Student: How does an antibody grip a mostly helical site where small residues sit among charges of both signs? The target is a TetR C-terminal Firmicutes type domain-containing transcriptional regulator.

Target sequence: MFSERYVDRMISYHAGIFRSLIAGGEIRDEDPDTLAWMYVSPVITLLSVCDRQPEREAESLEKLDAHVKLFFRTFNIERGEK

Starting antibody Fv: VH: QVQLQESGPGLVKPSETLSLTCTVSGFSISDYLWHWVRQAPGKGLEWLGVIRGNGGTRYNTPFTSRLTISVDTSKNQFSLKLSSVTAADTAVYYCAREDLGYFDHWGQGTLVTVSS VL: EIVLTQSPDFQSVTPKEKVTITCRASQSVYRYLHWYQQKPDQSPKLLIKHADELESGIPSRFSGSGSGTDFTLTINSLEAEDAATYYCQQTRGIPITFGQGTKLEIK

Predicted starting complex, target first:
């Protein structure tokens, strides 16, 4: 229950950010809830890896960076598109 | 304290353009989403559209051909223009701020009457 | 378009009683459902955000519950000042929509 509320609030928070980015024409008009789950879930997984195996922190940070870059490369609206 | 204030003419003739401005104080208009909502006398709330500080907009479908929402960041204001109005557009018009999906601040509302 | 249907449309209630207002969505809105209070000649005021999160400054007698399609606003021990019209709002989809409203009066 407590952990579920934390995840729900993280999803709601990020969905709100994606709503703002979509309204501004900065990212593709996709379902904000789906975008939030796609963005947040890898982060939660990587944090869990670090909790269980602290020696993998550098690996996890590298993967997080790759995730963020790939996510926005996929969903950003490219220059010249309508 | 965040405050939103609607301003504009309270009487508009049919077929003309309804024009309103919302002045925002206490926060930069660049940081949030800004909405127009209206309420016909004795009726419920109807969402019209939203603008972000960079000018991106989304409009409710029935209004896409008549509605323009714009922002002036230097004045910390956003505006509404609704063209070709009829009596059906008579309502109290509210501006509102969205934070993370909910509207946490509303203007006081201004009644606009469409009448000959 | 996601339609929100509130129940009841109107209710006359006695102070100190528990009041329950429901909001049903025509399709799932997950937790993107919010509640507002509007007193006569006033603008709406946010009460509950994301189904069950109480807004800062709102009395603890107000609470929200639900997810998906069925949502409830509860007022435990009604006060005279709670006489108002209550609206639910969904922000899962565009256009943003509101319920038709529930008017509460004090007996």
């Amino acid at each position: 229950m407590f952990s579920e509320r934390y995840v729900d609030r993280m999803i709601s928070y990020h969905a709100g950010i994606f709503r703002s980015l979509i309204a501004g024409g900065e990212i593709r008009d996709e379902d904000p809830d789906t975008l939030a789950w796609m963005y947040v879930s890898p982060v939660i997984t990587l944090l869990s890896v670090c909790d269980r195996q602290p020696e993998r922190e550098a690996e996890s940070l590298e993967k997080l960076d790759a995730h963020v870059k790939l996510f926005f490369r996929t969903f950003n609206i490219e220059r010249g598109e309508k | 304290q965040v405050q939103l204030q609607e301003s504009g003419p309270g009487l508009v003739k049919p077929s003309e353009t309804l024009s309103l401005t919302c002045t925002v104080s206490g926060f930069s208009i660049s940081d949030y989403l800004w909405h127009w909502v209206r309420q016909a006398p004795g009726k419920g709330l109807e969402w019209l559209g939203v603008i972000r500080g960079n000018g991106g907009t989304r409009y409710n479908t029935p209004f896409t051909s008549r509605l323009t929402i714009s922002v002036d960041t230097s004045k910390n204001q956003f505006s509404l223009k609704l063209s070709s109005v009829t009596a059906a557009d008579t309502a109290v018009y509210y501006c509102a701020r969205e934070d993370l999906g909910y509207f946490d601040h509303w203007g006081q509302g201004t009644l606009v009457t469409v009448s000959s | 378009e996601i339609v929100l249907t509130q129940s009841p449309d109107f209710q006359s209630v006695t102070p100190k009683e528990k009041v329950t207002i429901t909001c049903r969505a025509s399709q799932s809105v997950y937790r993107y459902l919010h509640w507002y209070q509007q007193k006569p000649d006033q603008s709406p005021k946010l009460l509950i955000k994301h189904a069950d999160e109480l807004e800062s400054g709102i009395p603890s007698r107000f609470s929200g519950s639900g997810s998906g399609t069925d949502f409830t606003l509860t007022i435990n021990s009604l006060e005279a000042e709670d006489a108002a019209t209550y609206y639910c709002q969904q922000t899962r989809g565009i256009p943003i929509t509101f319920g038709q409203g529930t008017k509460l009066e004090i007996k």

Tutor: It has to reconcile close packing with the demands of polar groups that would otherwise face water. All structures and binding effects here are predictions, not experimental results. Numbering runs sequentially along each chain.

Student: What happens with heavy-chain Arg52→Ser and Asn54→Gly, plus light-chain Tyr32→Ala and Thr91→Asn?

Tutor: Heavy-chain Arg52 hydrogen-bonds to target Ser20 and pairs with Glu26, while Asn54 grazes target Gly24 and Glu26. Light-chain Tyr32 hydrogen-bonds to target Asp33, and the Thr91 backbone to target Arg19. This candidate is a large predicted loss. No reliable pose emerges; removing several polar contacts together may be why.

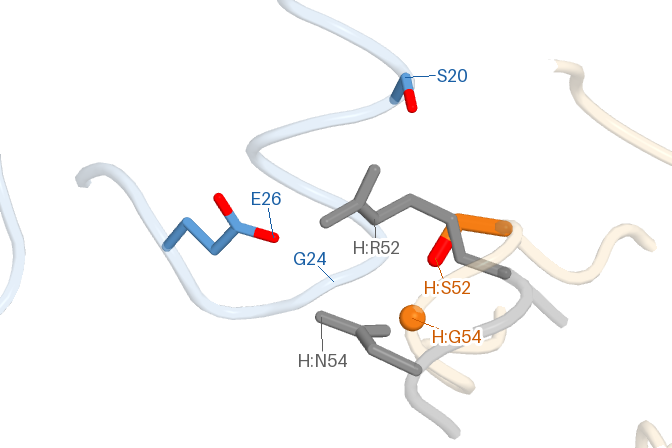
Heavy-chain Arg52→Ser and Asn54→Gly, with old side chains gray, new ones orange, and target Ser20, Gly24 and Glu26 blue. Each close-up shows one of several predicted models, with close polar atoms joined by dashes; only those that persist from model to model count as bonds in the text.

Student: And heavy-chain Leu100→Gln?

Tutor: The leucine rests against target Tyr13 and Gly16. Computed binding goes down sharply, leaving the placement uncertain. In this setting, a polar amide may be a poor replacement for nonpolar packing.

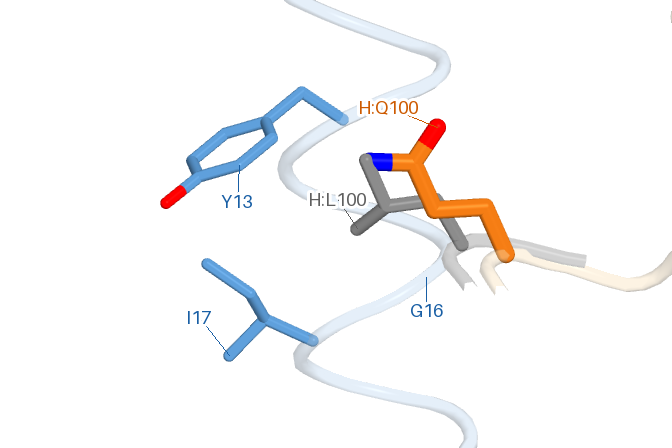
Heavy-chain Leu100→Gln beside target Tyr13, Gly16 and Ile17.

Student: What about heavy-chain Arg58→Asn?

Tutor: The arginine forms a salt bridge with target Asp29. The substitution is expected to hurt. There is no dependable structure, but a shorter, neutral asparagine presumably forfeits that attraction.

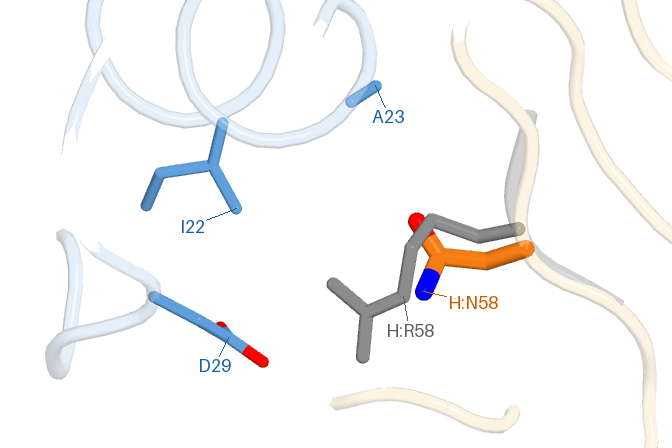
Heavy-chain Arg58→Asn, overlaid on the earlier pose, near target Ile22, Ala23 and Asp29.

Student: How does heavy-chain Arg52→Lys fare?

Tutor: The arginine hydrogen-bonds to the side chain and backbone of target Ser20, lies against Ser20 and Gly24, and pairs with Glu26. Computed binding goes up, making this the best design so far. Lysine keeps the same contacts, so they do not explain the gain.

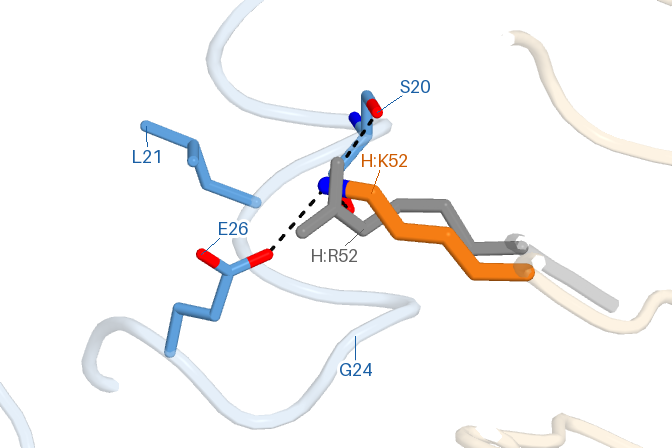
Heavy-chain Arg52→Lys beside target Ser20, Leu21, Gly24 and Glu26.

Student: With that lysine in place, what does heavy-chain Leu100→Gln do?

Tutor: Here leucine touches target Tyr13, Gly16 and Ile17. The result is a predicted loss. Glutamine retains only the Tyr13 contact, suggesting that it covers this patch less well.

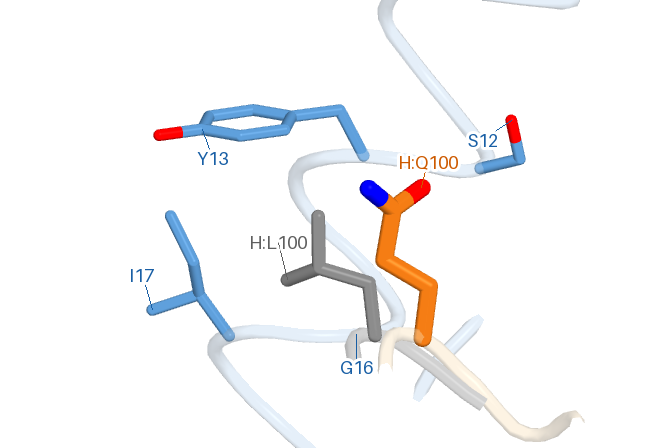
Heavy-chain Leu100→Gln near target Ser12, Tyr13, Gly16 and Ile17.

Student: What of heavy-chain Leu33→Phe and Gly56→Ala, with light-chain Tyr30→Ala and Thr91→Ala?

Tutor: Heavy-chain Leu33 sits against target Ser20 and Ala23, and Gly56 skims target Ala23 and Gly24. Light-chain Tyr30 touches target Asp33, and the Thr91 backbone bonds to target Arg19. This is expected to be a much weaker binder. Its pose is unresolved; both crowding and lost packing are plausible causes.

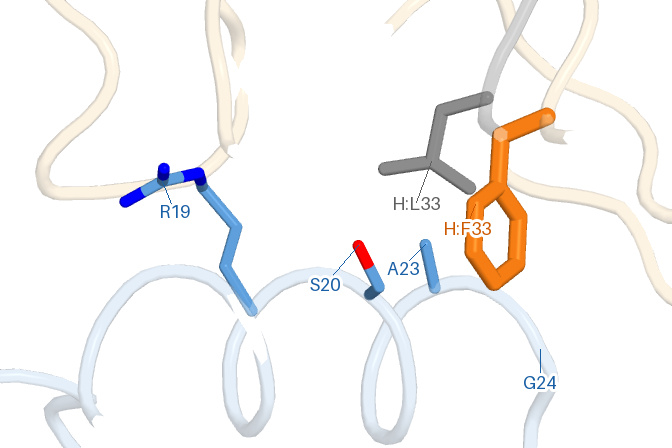
Heavy-chain Leu33→Phe beside target Arg19, Ser20, Ala23 and Gly24.

Student: And light-chain Ile94→Val?

Tutor: The isoleucine has no lasting target contact. Computed binding is essentially unchanged, and the substitution is not kept. Valine makes no lasting contact either, which probably explains the indifference.

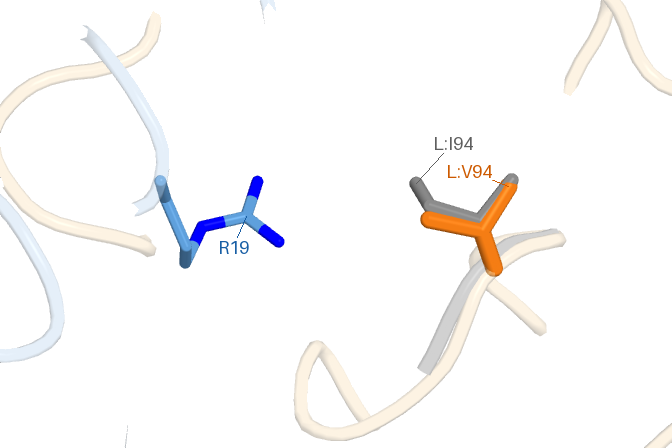
Light-chain Ile94→Val with target Arg19.

Student: Suppose heavy-chain Lys52→Arg, Asn54→Tyr and Gly56→Phe accompany light-chain Arg31→Gly?

Tutor: Heavy-chain Lys52 holds target Ser20 and Glu26, Asn54 now hydrogen-bonds to the target Gly24 backbone, and Gly56 brushes target Ala23. Light-chain Arg31 touches target Asp8, close to the target's like-charged Arg5. Computed binding goes down steeply, with no trustworthy pose. The aromatic rings might crowd the heavy-chain loop, though their effect is not isolated.

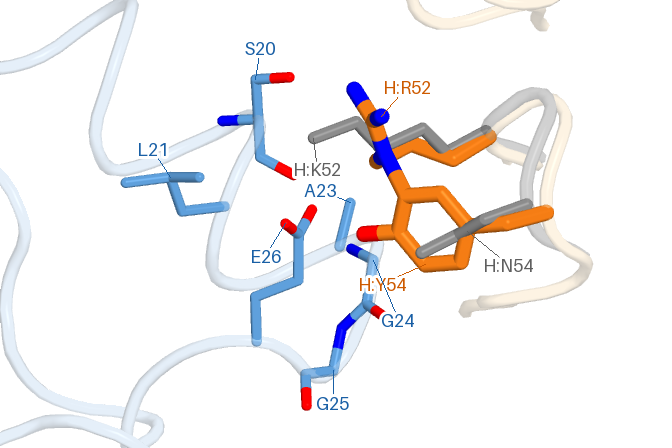
Heavy-chain Lys52→Arg and Asn54→Tyr, overlaid on the earlier pose, near target Ser20, Ala23, Gly24 and Glu26.

Student: What about heavy-chain Lys52→Arg, Glu98→Asp and Leu100→Gly, with light-chain Arg31→Lys?

Tutor: Heavy-chain Lys52 and light-chain Arg31 sit as just described. Heavy-chain Glu98 pairs with target Arg19, and Leu100 covers the target Tyr13 patch. The predicted loss is large, and the geometry uncertain. Aspartate keeps the charge but shortens the reach, while glycine removes packing; either could contribute.

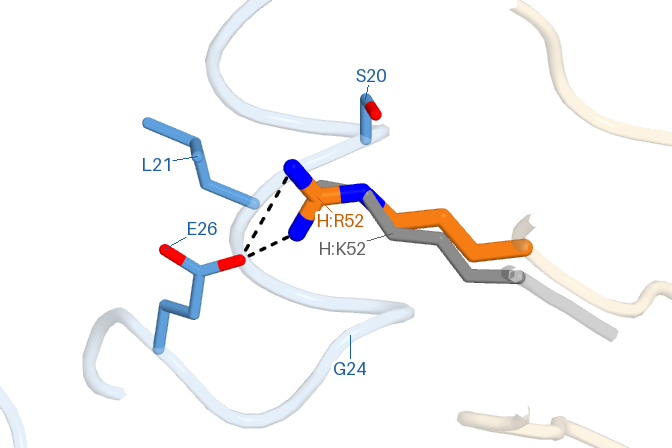
Heavy-chain Lys52→Arg beside target Ser20, Leu21, Gly24 and Glu26.

Student: And heavy-chain Asn54→Asp, Arg58→Lys and Gly101→Ser, with light-chain Tyr30→Asn?

Tutor: In that order, the old residues bond to target Gly24, pair with Asp29, graze Arg19 and rest on Asp33. Together the substitutions are expected to hurt. Heavy-chain Lys58 keeps the salt bridge, Ser101 makes only glancing contact, and light-chain Asn30 hydrogen-bonds to target Asp33. Heavy-chain Asp54, however, loses its hold on target Gly24 and lies near Glu26, so repulsion is a plausible cause.

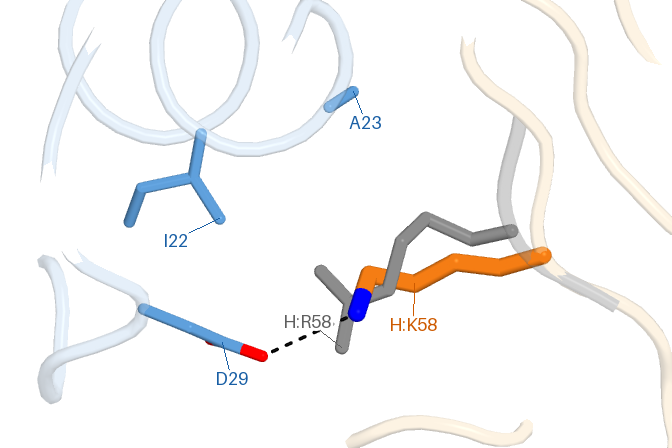
Heavy-chain Arg58→Lys near target Ile22, Ala23 and Asp29.

Student: How about heavy-chain Gly53→Ser, Asn54→Ser, Gly56→Ser and Leu100→Ile?

Tutor: The glycines make little or no contact, the asparagine bonds to target Gly24, and the leucine covers target Tyr13, Gly16 and Ile17. Computed binding goes down greatly. No clear pose emerges, but serine may fall short of target Gly24, or isoleucine's branching may fit poorly.

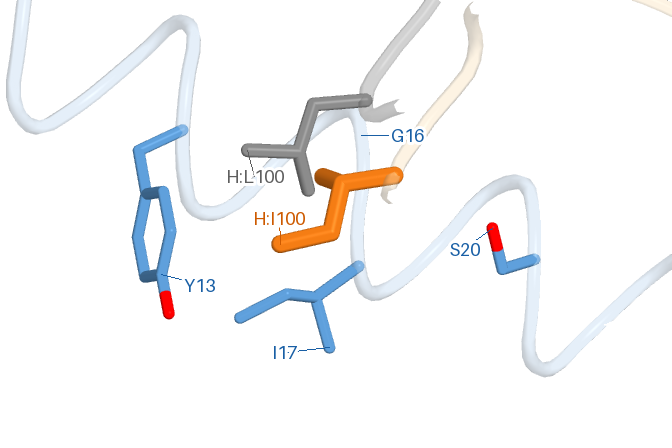
Heavy-chain Leu100→Ile beside target Tyr13, Gly16, Ile17 and Ser20.

Student: What does heavy-chain Thr57→Ala do?

Tutor: The threonine only brushes target Ala23. This candidate is expected to be a weaker binder. That touch disappears, while light-chain Asp52 gains a salt bridge to target Arg9. The contacts do not readily explain the loss.

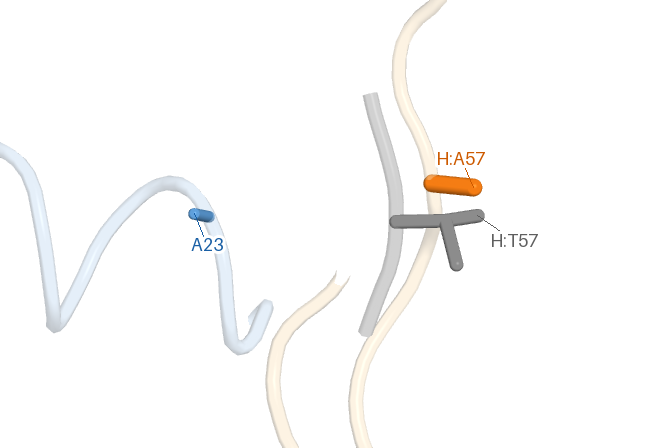
Heavy-chain Thr57→Ala near target Ala23.

Student: What of heavy-chain Gly53→Ser and Leu100→Gln, with light-chain Thr91→Ser and Ile94→Val?

Tutor: The glycine and isoleucine lack steady contacts, the leucine covers the target Tyr13 patch, and the threonine backbone bonds to target Arg19. This is a predicted gain, and all four substitutions join heavy-chain Lys52 in the best design so far. Heavy-chain Gln100 touches target Tyr13 and Gly16, light-chain Ser91 keeps the backbone bond, and the other two still lack steady contacts. Glutamine alone is a predicted loss in both earlier settings, so its effect seems to depend on its companions. The contacts do not reveal how.

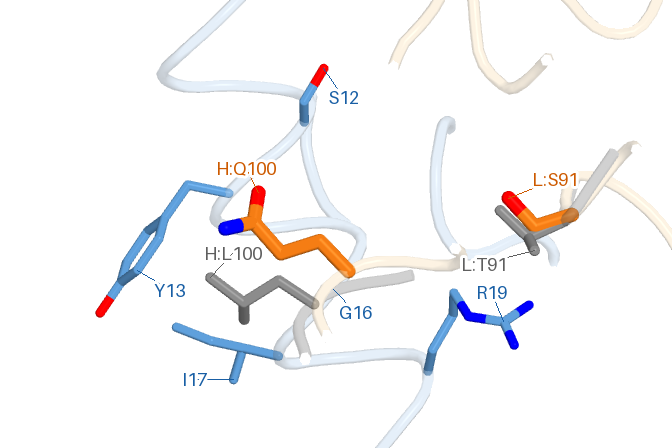
Heavy-chain Leu100→Gln and light-chain Thr91→Ser near target Tyr13, Gly16, Ile17 and Arg19.

Student: And heavy-chain Asn54→His?

Tutor: The asparagine nestles against target Gly24 and hydrogen-bonds to its backbone. Computed binding goes down sharply. Histidine makes no stable contact, and a new backbone bond between heavy-chain Gly56 and target Ala23 apparently cannot compensate. The compact amide probably fits where a ring does not.

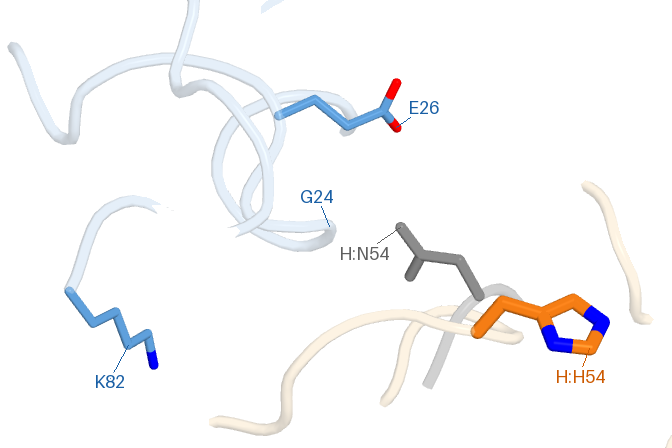
Heavy-chain Asn54→His with target Gly24, Glu26 and Lys82.

Student: What about light-chain Tyr30→Trp, Tyr32→Arg, Ser91→Asp and Arg92→Lys?

Tutor: Both tyrosines touch target Asp33, the serine backbone bonds to target Arg19, and the arginine pairs with target Asp31. The combination is expected to hurt badly, and gives no reliable pose. The new charges look complementary, so disrupted shape may be the problem.

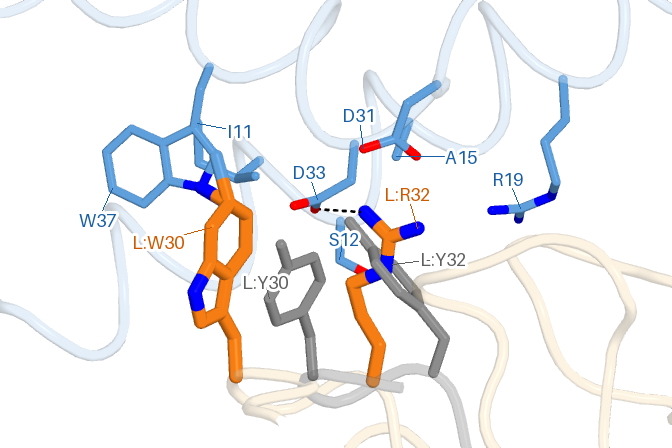
Light-chain Tyr32→Arg and Tyr30→Trp near target Ser12, Ala15, Arg19, Asp31 and Asp33.

Student: How does light-chain Tyr32→Leu fare?

Tutor: The tyrosine lies across target Ser12, Ala15 and Asp33, hydrogen-bonding to the aspartate. A large predicted loss follows. The placement is uncertain, but leucine lacks both the flat ring and the hydroxyl, suggesting that nonpolar bulk alone is insufficient.

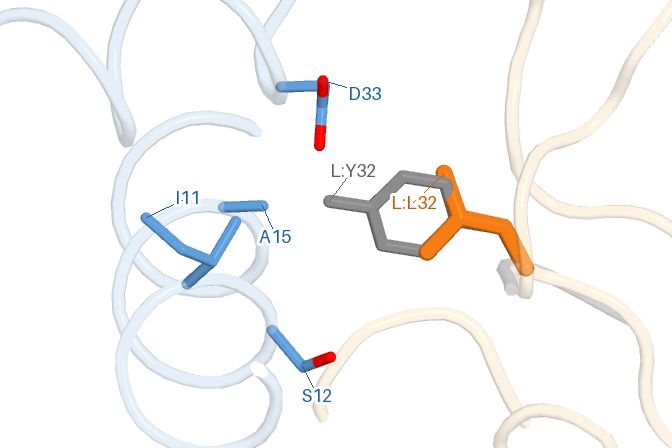
Light-chain Tyr32→Leu, overlaid on the earlier pose, near target Ile11, Ser12, Ala15 and Asp33.

Student: Which design comes out best overall?

Tutor: The one carrying heavy-chain Arg52→Lys, Gly53→Ser and Leu100→Gln, with light-chain Thr91→Ser and Ile94→Val. It is expected to be a much stronger binder than the start, with moderate confidence in the modelled interface.

Its sequence: VH: QVQLQESGPGLVKPSETLSLTCTVSGFSISDYLWHWVRQAPGKGLEWLGVIKSNGGTRYNTPFTSRLTISVDTSKNQFSLKLSSVTAADTAVYYCAREDQGYFDHWGQGTLVTVSS VL: EIVLTQSPDFQSVTPKEKVTITCRASQSVYRYLHWYQQKPDQSPKLLIKHADELESGIPSRFSGSGSGTDFTLTINSLEAEDAATYYCQQSRGVPITFGQGTKLEIK

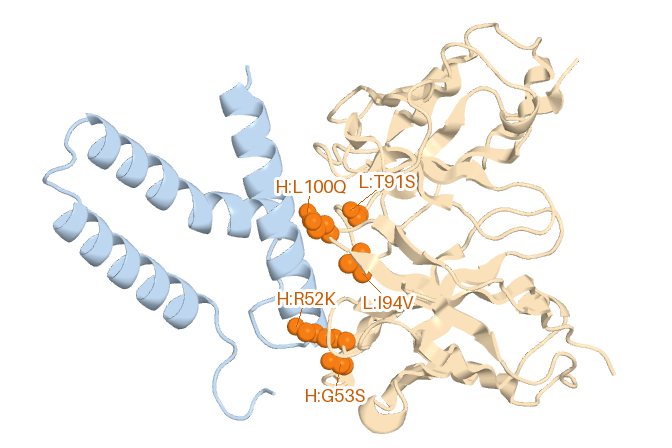
The whole final complex, with the target pale blue, the binder pale orange, and side chains that differ from the start as orange spheres.

Student: So what does this target want from a binder?

Tutor: The predictions favor matched charges around a closely fitted helix. On the heavy chain, that means lysine over arginine at 52 for target Ser20 and Glu26, asparagine at 54 for the target Gly24 backbone, and a positive side chain at 58 for target Asp29. On the light chain, they favor Tyr32, with its ring and hydroxyl, for target Ser12, Ala15 and Asp33.

The modelled interface also pairs heavy-chain Glu98 with target Arg19 and light-chain Arg92 with target Asp31. Heavy-chain Leu33 and light-chain Tyr30 supply packing, and light-chain Ser91 a backbone bond, though none of these positions is varied alone.

At heavy-chain 100, the predictions favor covering target Tyr13 and Gly16, accepting glutamine only with its accompanying substitutions. They disfavor histidine at heavy-chain 54, alanine at heavy-chain 57 and leucine at light-chain 32. More tentatively, they argue against placing an acid beside target Glu26 or adding bulky rings near target Ala23 and Gly24.